The target was a nitroreductase domain-containing protein.

Target sequence: MFDAIAARRSIRKFKNTPVPRHIIEEIIKAGALAPSSKNRQPWHFVVTTGKAKEEALAAMEQGLRREAQQPLLPESAQYIAGAWNTLAIMRQAPVLIFVVNPLGLDLLTPQSAENRVFEICNAQSIGAAVENMSLAAVENGLGSLWICDIYFAYRELCAWLNCGSELAAAFALGYADEEPAPRPRKSWSETVEWRE

Starting minibinder sequence: GDDDGEEEDLELYQFLKNSGTEPARVLKFFMGFYMKNKPSKKIRKKIRKLLREFKAAGGDSEALFRELREAFVEMVAQLPNNEDLFWNV

Computed backbone of the complex, before any changes:
């Protein structure tokens, strides 16, 4: 078992200690080394700290308030309370990195099967990049959280990022203020079917 | 005992549900978790007090909304298995 893979945890409590710029750069370099479908490298990283981070948090809150009034994701209402908690975590983390897909198609527009395959392949590629960043964070003594609750503020965050409809994820980064236990896993053999 | 407040909890929930204000709509989602998960007695008393004040102010006080949001966020953070409440990885 590789040490960083075994040690990686989703961190939800962060110290306010600043993260040195060169460490952030090493983490992004690790993400940019990920494989991607057709080598598209369908990622662009927007690093926010300080005032820029506060502006992004305001956009996130705006989206959460709008979801209570005019939901774009009405079938996901049960997750809105959790998304407000995610906003509090985002505020606590000293660094927020938004992952934008420059090749992304609008989340809220119906797509052809071919476009859905295109989006799935790019999402898988972005997942490889973000997991590399998570492991690189561990190697640098940092904790991170891979955030998908930003989709409740998709339009507001995309507008703030000036990216339209291509927001893929957010990544909170900082020194951990907790030591969570590993989450339970199924036996790995239960996830395998051999066909010979 | 602690069950005596359940009638008030329902009345406060109905107020939030029937209110036309944005803050009340947000707080309704939190109140659903509150009623389902029954937080500690200390947290329940704090939230009820703030909700009574919020209702008395007409259900649109931004200051009381922020206090209630913080109390509810604390409640959600303390729930067992709260990771089922997020899309985060």
């Amino acid at each position: 078992m590789f040490d960083a893979i075994a040690a990686r945890r989703s961190i939800r409590k962060f110290k306010n200690t600043p993260v040195p710029r060169h460490i952030i750069e090493e983490i992004i370099k690790a993400g940019a080394l990920a494989p991607s479908s057709k080598n598209r490298q369908p990622w662009h990283f927007v690093v926010t700290t300080g005032k820029a981070k506060e502006e992004a948090l305001a956009a996130m809150e705006q989206g959460l308030r709008r979801e209570a009034q005019q939901p774009l994701l009405p079938e996901s209402a049960q997750y809105i309370a959790g998304a407000w908690n995610t906003l509090a975590i985002m505020r606590q983390a000293p660094v927020l990195i938004f992952v934008v897909n420059p090749l992304g198609l609008d989340l809220l527009t119906p797509q052809s099967a071919e476009n859905r395959v295109f989006e799935i392949c790019n999402a898988q590629s972005i997942g490889a990049a973000v997991e590399n960043m998570s492991l690189a964070a561990v190697e640098n003594g940092l904790g991170s959280l891979w955030i998908c609750d930003i989709y409740f503020a998709y339009r507001e965050l995309c507008a703030w990022l000036n990216c339209g409809s291509e927001l893929a994820a957010a990544f909170a980064l900082g020194y951990a203020d907790e030591e969570p236990a590993p989450r339970p896993r199924k036996s790995w053999s239960e996830t395998v079917e051999w066909r010979e | 005992g602690d069950d005596d407040g359940e009638e008030e909890d329902l009345e406060l929930y109905q107020f939030l549900k029937n209110s036309g204000t944005e803050p009340a709509r947000v707080l309704k989602f939190f109140m659903g978790f509150y009623m389902k998960n029954k937080p500690s007695k200390k947290i329940r008393k704090k939230i009820r007090k703030l909700l009574r004040e919020f209702k008395a102010a007409g259900g649109d006080s931004e200051a009381l909304f922020r206090e209630l949001r913080e109390a509810f966020v604390e409640m959600v953070a303390q729930l067992p298995n709260n990771e089922d409440l997020f899309w985060n990885v």

All structures and binding changes were computed rather than measured, and reflect how a structure prediction model rated each variant's interface.

The R66L and E83N variant had about the same predicted affinity as the start, which remained the working design. Glu83, in the binder's C-terminal loop, had formed salt bridges with target Arg12 and Arg183, whereas Asn83 only grazed Arg183. In helix 4, Arg66 had no steady partner, and Leu66 just reached target Arg65. The Glu83 salt bridges seemed dispensable here.

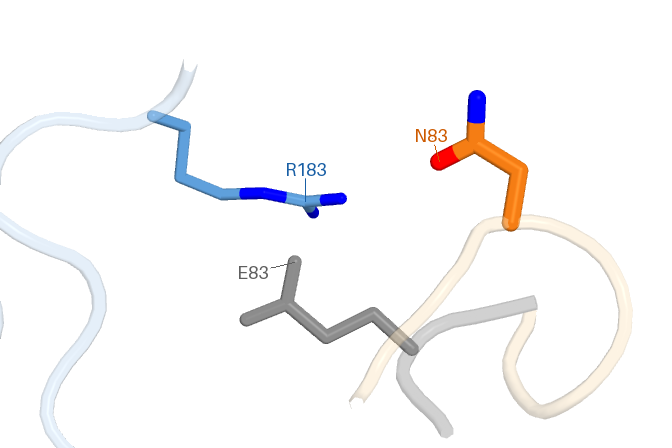
E83N near target Arg183, with the old binder laid onto the new pose, the old side chain gray, the new one orange and the target blue. Dashes in these pictures mark polar contacts in a single prediction; a bond that most other predictions lack is treated as absent in the text.

Combining V76N with N88K gave a far poorer predicted binder. Val76 in helix 4 had rested on target Asn85, while Asn88 in the loop had hydrogen-bonded to target Thr86 and the backbone of Cys148 and Asp149. Lysine probably could not reproduce the short amide's bonds, but the variant was not placed reliably, and either substitution could have contributed.

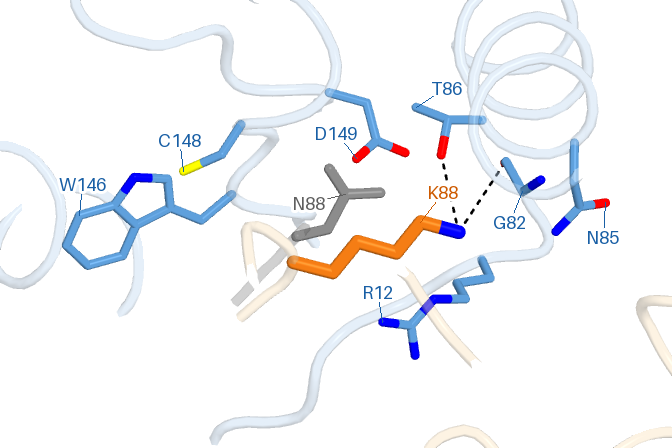
N88K among target Arg12, Thr86, Cys148 and Asp149.

A77L lowered predicted affinity. The binder's Ala77, in helix 4, had only brushed target Asn85. With no reliable model of the leucine variant, the contacts did not explain the loss.

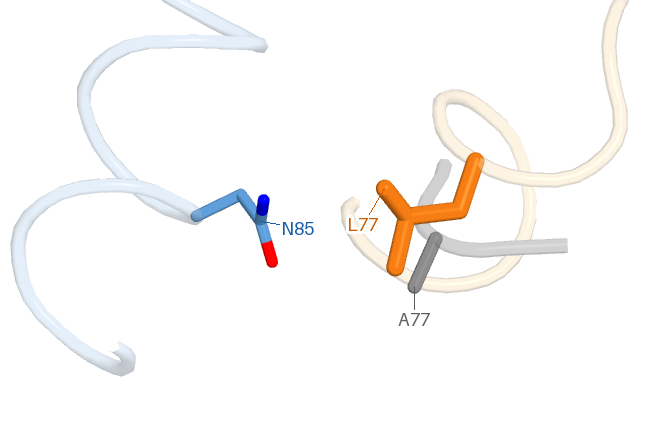
A77L beside target Asn85.

The V76H and N88Y variant came out behind in the prediction. Bulky rings replaced the valine lying against target Asn85 and the asparagine bonded to target Thr86, Cys148 and Asp149. Crowding or lost hydrogen bonds were plausible causes, although the new binding geometry was uncertain.

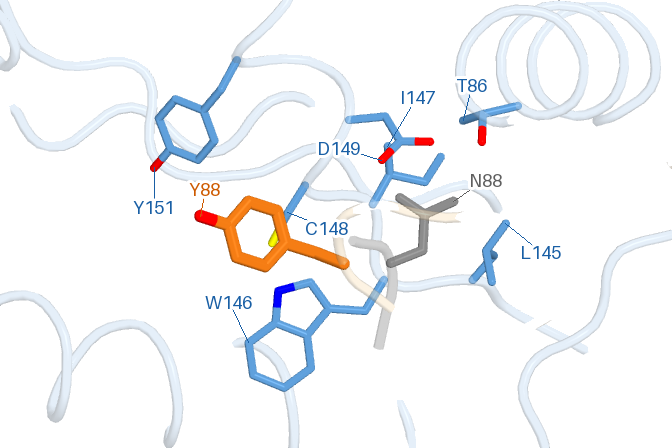
N88Y with target Thr86, Leu145 to Asp149, and Tyr151.

E83A together with V89T was expected to reduce affinity. Alanine removed the charge that had paired with target Arg12 and Arg183. The binder's terminal Val89 had lain against target Trp146 and made backbone hydrogen bonds to it and to Ser10. The earlier tolerance of Asn83 cast suspicion on the more polar Thr89, but no dependable structure was available to support this.

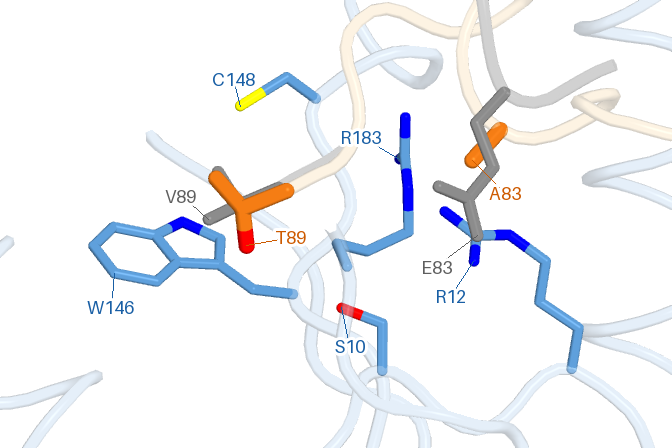
V89T and E83A with target Ser10, Arg12, Trp146 and Arg183.

Predicted affinity was lower with E62H and V89M. Histidine removed the negative charge of Glu62 in helix 4, which had paired with target Arg65 while sitting near Glu61. Methionine replaced the compact valine at target Trp146 with a longer, flexible chain. The variant's placement was uncertain, and the two effects could not be separated.

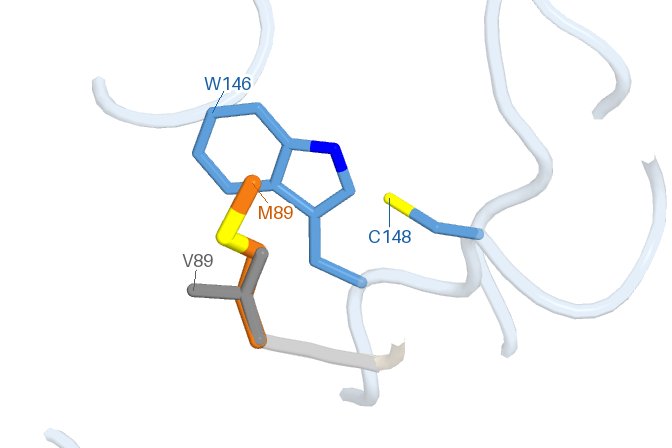
V89M beside target Trp146 and Cys148.

R69I produced a far better predicted binder and became the working design. Arg69 in helix 4 had leaned on target Trp84 and paired with Glu61, but also lay near the target's positive Arg91. Ile69 kept the Trp84 contact, binder Arg66 took over the Glu61 salt bridge, and binder Glu83 stopped packing against target Arg12. The gain probably came from removing charge repulsion while keeping a nonpolar surface against the indole ring.

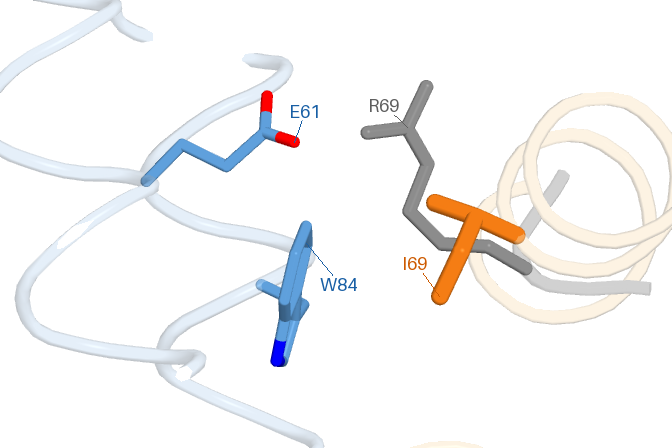
R69I with target Glu61 and Trp84.

L85F left predicted affinity essentially unchanged and was not kept. Leucine and phenylalanine at this loop position both merely skimmed target Tyr79 and Gly82, so the ring apparently found little to bury against. Nearby shifts, including a new salt bridge from binder Asp84 to target Arg183, brought no net benefit.

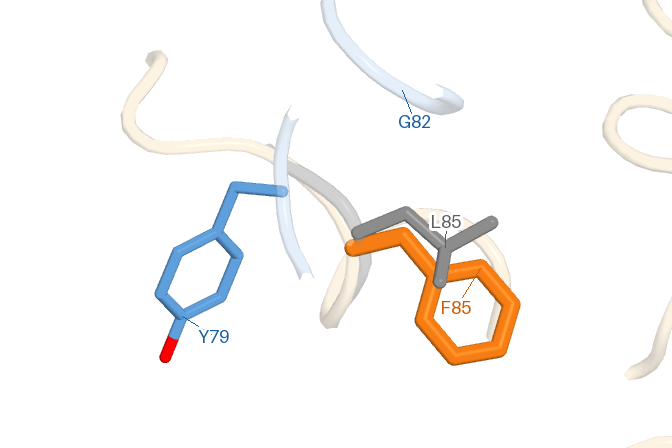
L85F near target Tyr79 and Gly82.

F29L and F33T, both in helix 2, were predicted to stabilize the complex and were carried forward. Leu29 retained the phenylalanine's contacts with target Ala68 and Ile80 but not target Ala77, and Thr33 touched target Ala81 more lightly than Phe33 had. Binder Val26 gained packing against target Arg65 and Ala68. Smaller side chains may have let the helix settle better, though neither substitution could be credited alone.

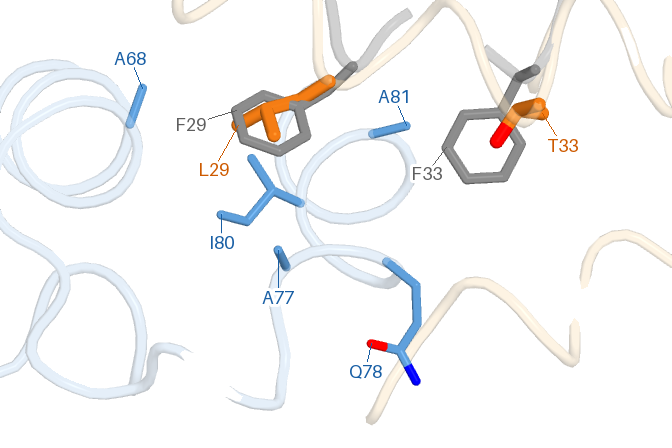
F29L and F33T facing target Ala68, Ala77, Ile80 and Ala81.

The E22L variant was a poorer predicted binder. Glu22 in helix 2 had formed a salt bridge with target Arg65 and a backbone hydrogen bond with Gln69. Leucine still lay against both residues but made neither bond, and binder Arg25 also lost its hydrogen bond to target Gln69. Nonpolar contact seemed an inadequate replacement on this polar patch.

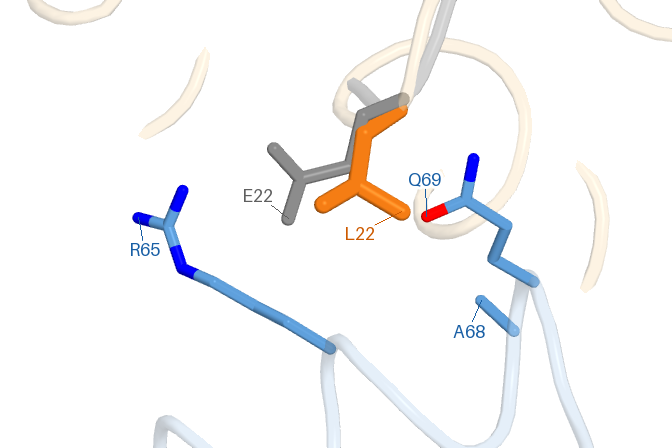
E22L with target Arg65, Ala68 and Gln69.

F86S raised predicted affinity and entered the working design. The loop's Phe86 had lain against target Gly82 and Asn85, whereas Ser86 made only glancing contact with target Tyr79, Thr86 and Asp149. Binder Val76 gained packing against target Ala81, as did binder Glu83 against target Arg12. Removing the ring probably helped the surrounding residues fit, since serine itself touched so little.

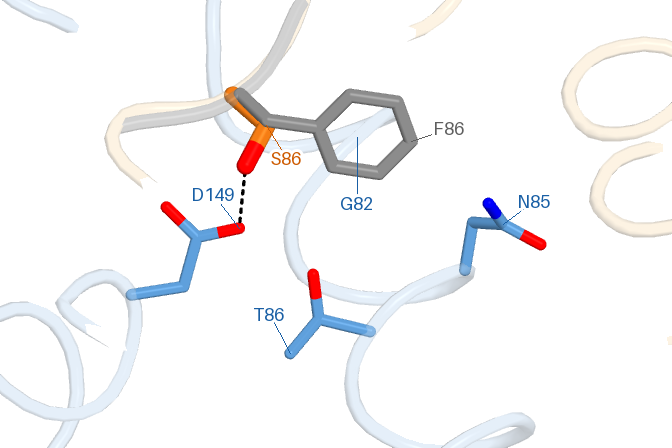
F86S among target Gly82, Asn85, Thr86 and Asp149.

F30W with E62L was predicted to destabilize the complex severely. Phe30 in helix 2 had fitted against target Ala81 and Trp84, and Glu62 had paired with target Arg65. Tryptophan may have been too large, and leucine could not form the salt bridge, but without a trustworthy bound structure their shares remained unknown.

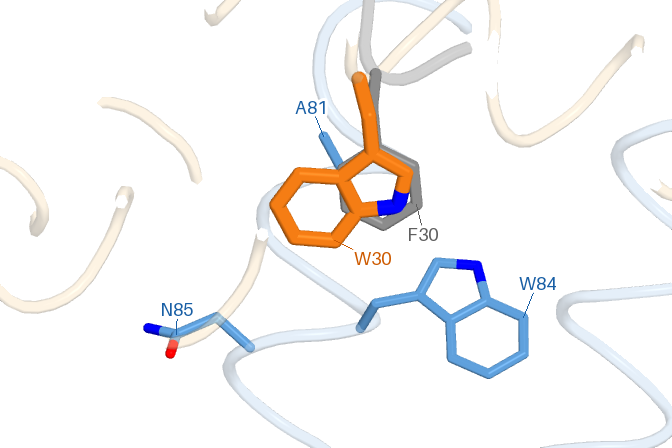
F30W beside target Ala81, Trp84 and Asn85.

The R66Y and N88K variant fell far behind in the prediction. Tyr66 exchanged the salt bridge to target Glu61 for hydrogen bonds to Glu61 and Arg65. Lys88 lost the bonds to target Thr86, Cys148 and Asp149 and lay against the positive target Arg12, although binder Glu83 regained its salt bridges. Both variants containing N88K had fared very badly, suggesting that lost hydrogen bonds and repulsion at this position were major costs.

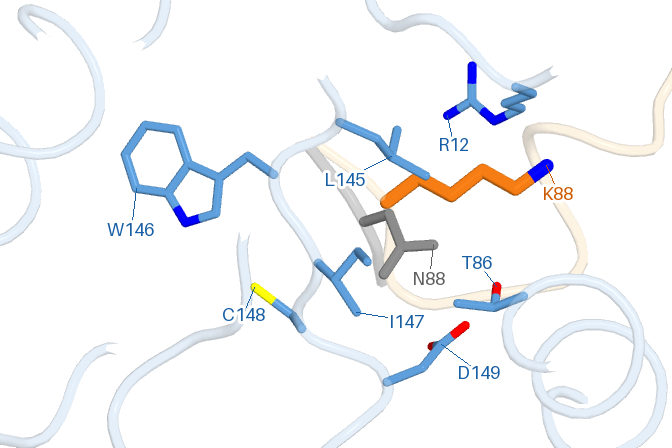
N88K with target Arg12, Thr86 and Leu145 to Asp149.

R25Q made no appreciable difference to predicted binding and was set aside. Arg25 in helix 2 had packed against and hydrogen-bonded to target Gln69, while Gln25 only grazed target Ala68 and Gln69. That hydrogen bond appeared to contribute little.

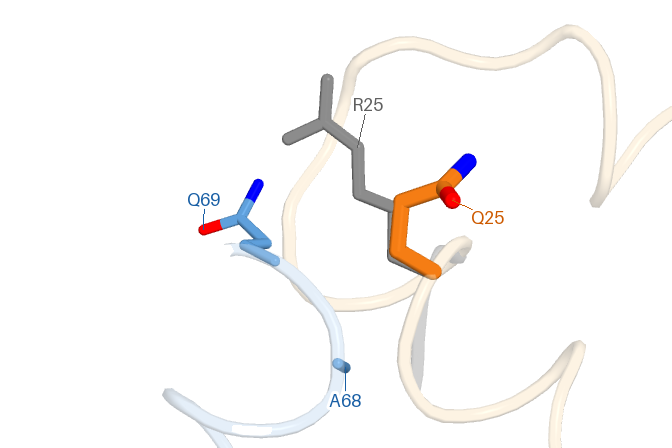
R25Q near target Ala68 and Gln69.

Together, F30L and A77Q were expected to enhance affinity, and both joined the working design. Leu30 kept the contacts with target Ala81 and Trp84 and added Ile80, while binder Thr33 settled against Ala81. Gln77 hydrogen-bonded to target Asn85, which alanine had scarcely reached. Closer nonpolar packing, the new polar bond or both could have accounted for the gain.

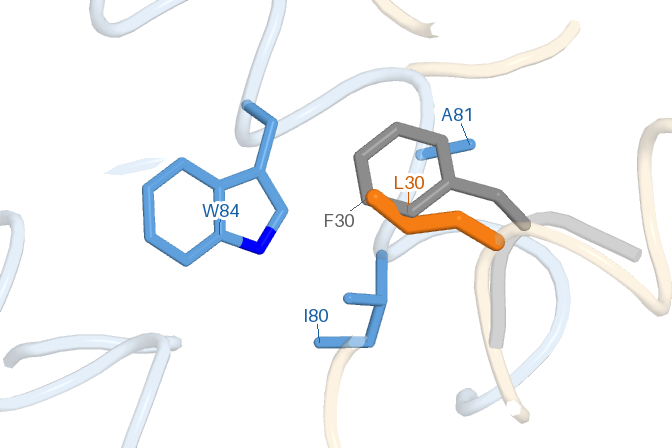
F30L with target Ile80, Ala81 and Trp84.

With N88L, predicted affinity dropped. Leucine packed against target Arg12, Thr86, Leu145 and Ile147, but could not make the asparagine's hydrogen bonds. Binder Trp87 also lost contact with target Tyr151, and binder Asp84 lost its salt bridge to target Arg183. Because the two side chains are similar in size, this single substitution suggested that the site needed the amide's polar groups.

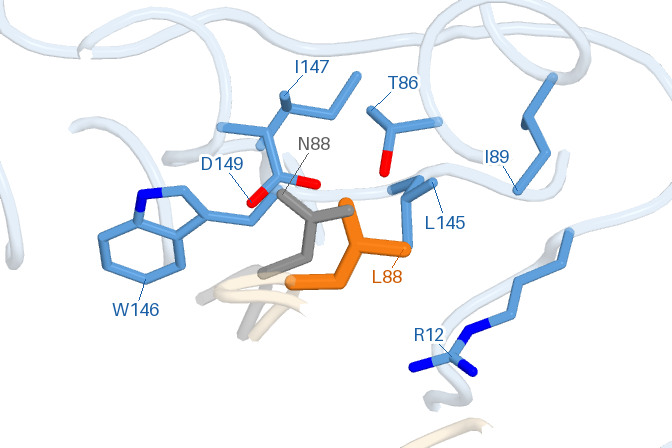
N88L among target Arg12, Thr86, Leu145, Ile147 and Asp149.

I69A with S86T came out level in the prediction and was not adopted. Ala69 still contacted target Trp84, and Thr86 gained a hydrogen bond to target Asp149. Unless the effects cancelled, this implied that the earlier gain at binder position 69 owed more to removing arginine than to isoleucine's bulk.

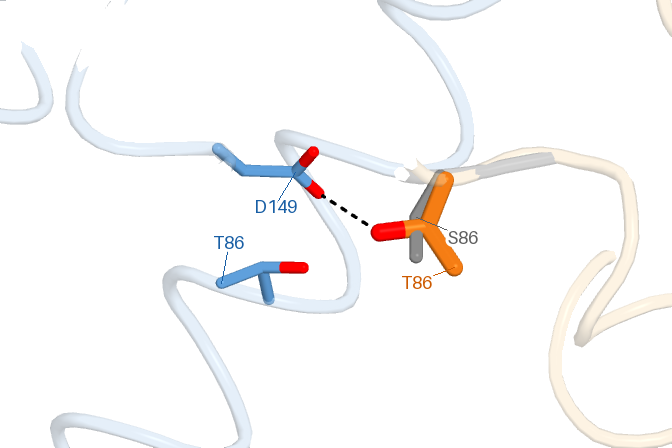
S86T beside target Thr86 and Asp149.

Pairing R25Q with N82Q gave about the same predicted affinity, leaving the working design unchanged. Gln25 touched target Gln69 without the arginine's hydrogen bond, and binder Glu22 lost its backbone bond there. In the loop, Gln82 bonded to target Asn85 where Asn82 had no steady contact, and binder Ser86 bonded to target Asp149. These gains and losses were presumably minor or balanced.

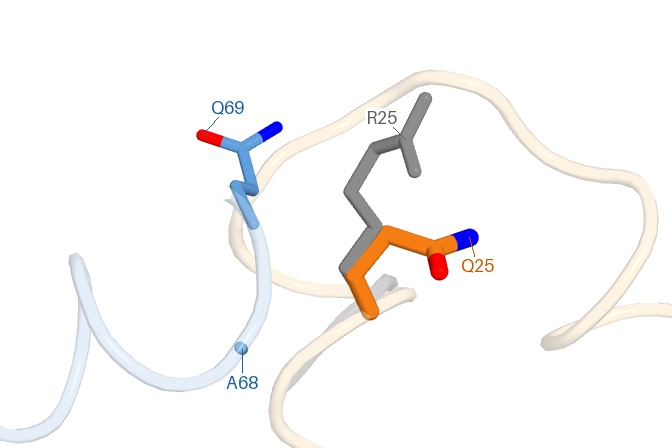
R25Q facing target Ala68 and Gln69.

The best design carried F29L, F30L, F33T, R69I, A77Q and F86S. It was a far better predicted binder than the start, with a confidently modelled interface.

Final sequence: GDDDGEEEDLELYQFLKNSGTEPARVLKLLMGTYMKNKPSKKIRKKIRKLLREFKAAGGDSEALFRELIEAFVEMVQQLPNNEDLSWNV

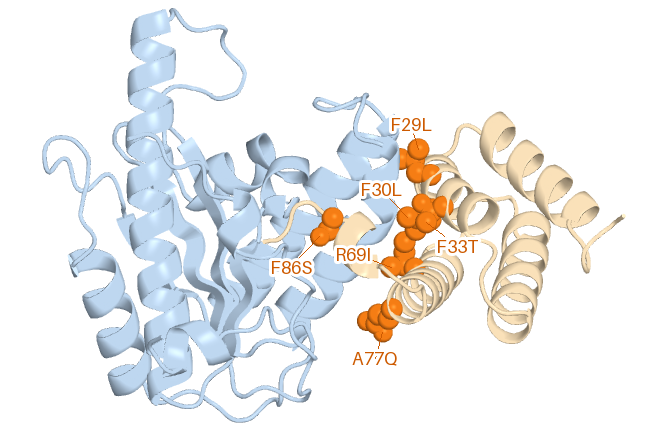
The final complex, with the target pale blue, the binder pale orange and side chains that differ from the start as orange spheres.

Overall, the predictions favored modestly sized nonpolar side chains against target Ala68, Ile80, Ala81 and Trp84. Binder Val26, Leu29, Leu30, Ile69, Val73 and Val76 covered this surface, alongside Thr33 and Phe65. An uncharged residue at binder position 69 gave the largest gain, and designs without aromatic rings at 29, 30, 33 and 86 came out ahead, with serine or threonine suiting 86. Around this patch, the predictions favored complementary polar partners: binder Glu22 and Glu62 for target Arg65, binder Arg66 for target Glu61, and glutamine rather than leucine at binder position 77 for target Asn85. Of these partners, only Glu22 was tested in isolation.

In the binder's tail, the predictions favored keeping Asn88 bonded to target Thr86 and the backbone of Cys148 and Asp149, and keeping Val89 against target Trp146. Binder Trp87, never varied, lay among target Leu73, Tyr79, Tyr151 and Phe152, while binder positions 25, 82 and 85 tolerated the changes tried. The choices to avoid, as modelled, were arginine at 69, leucine at 22 or 77, and lysine, leucine or probably tyrosine in place of Asn88.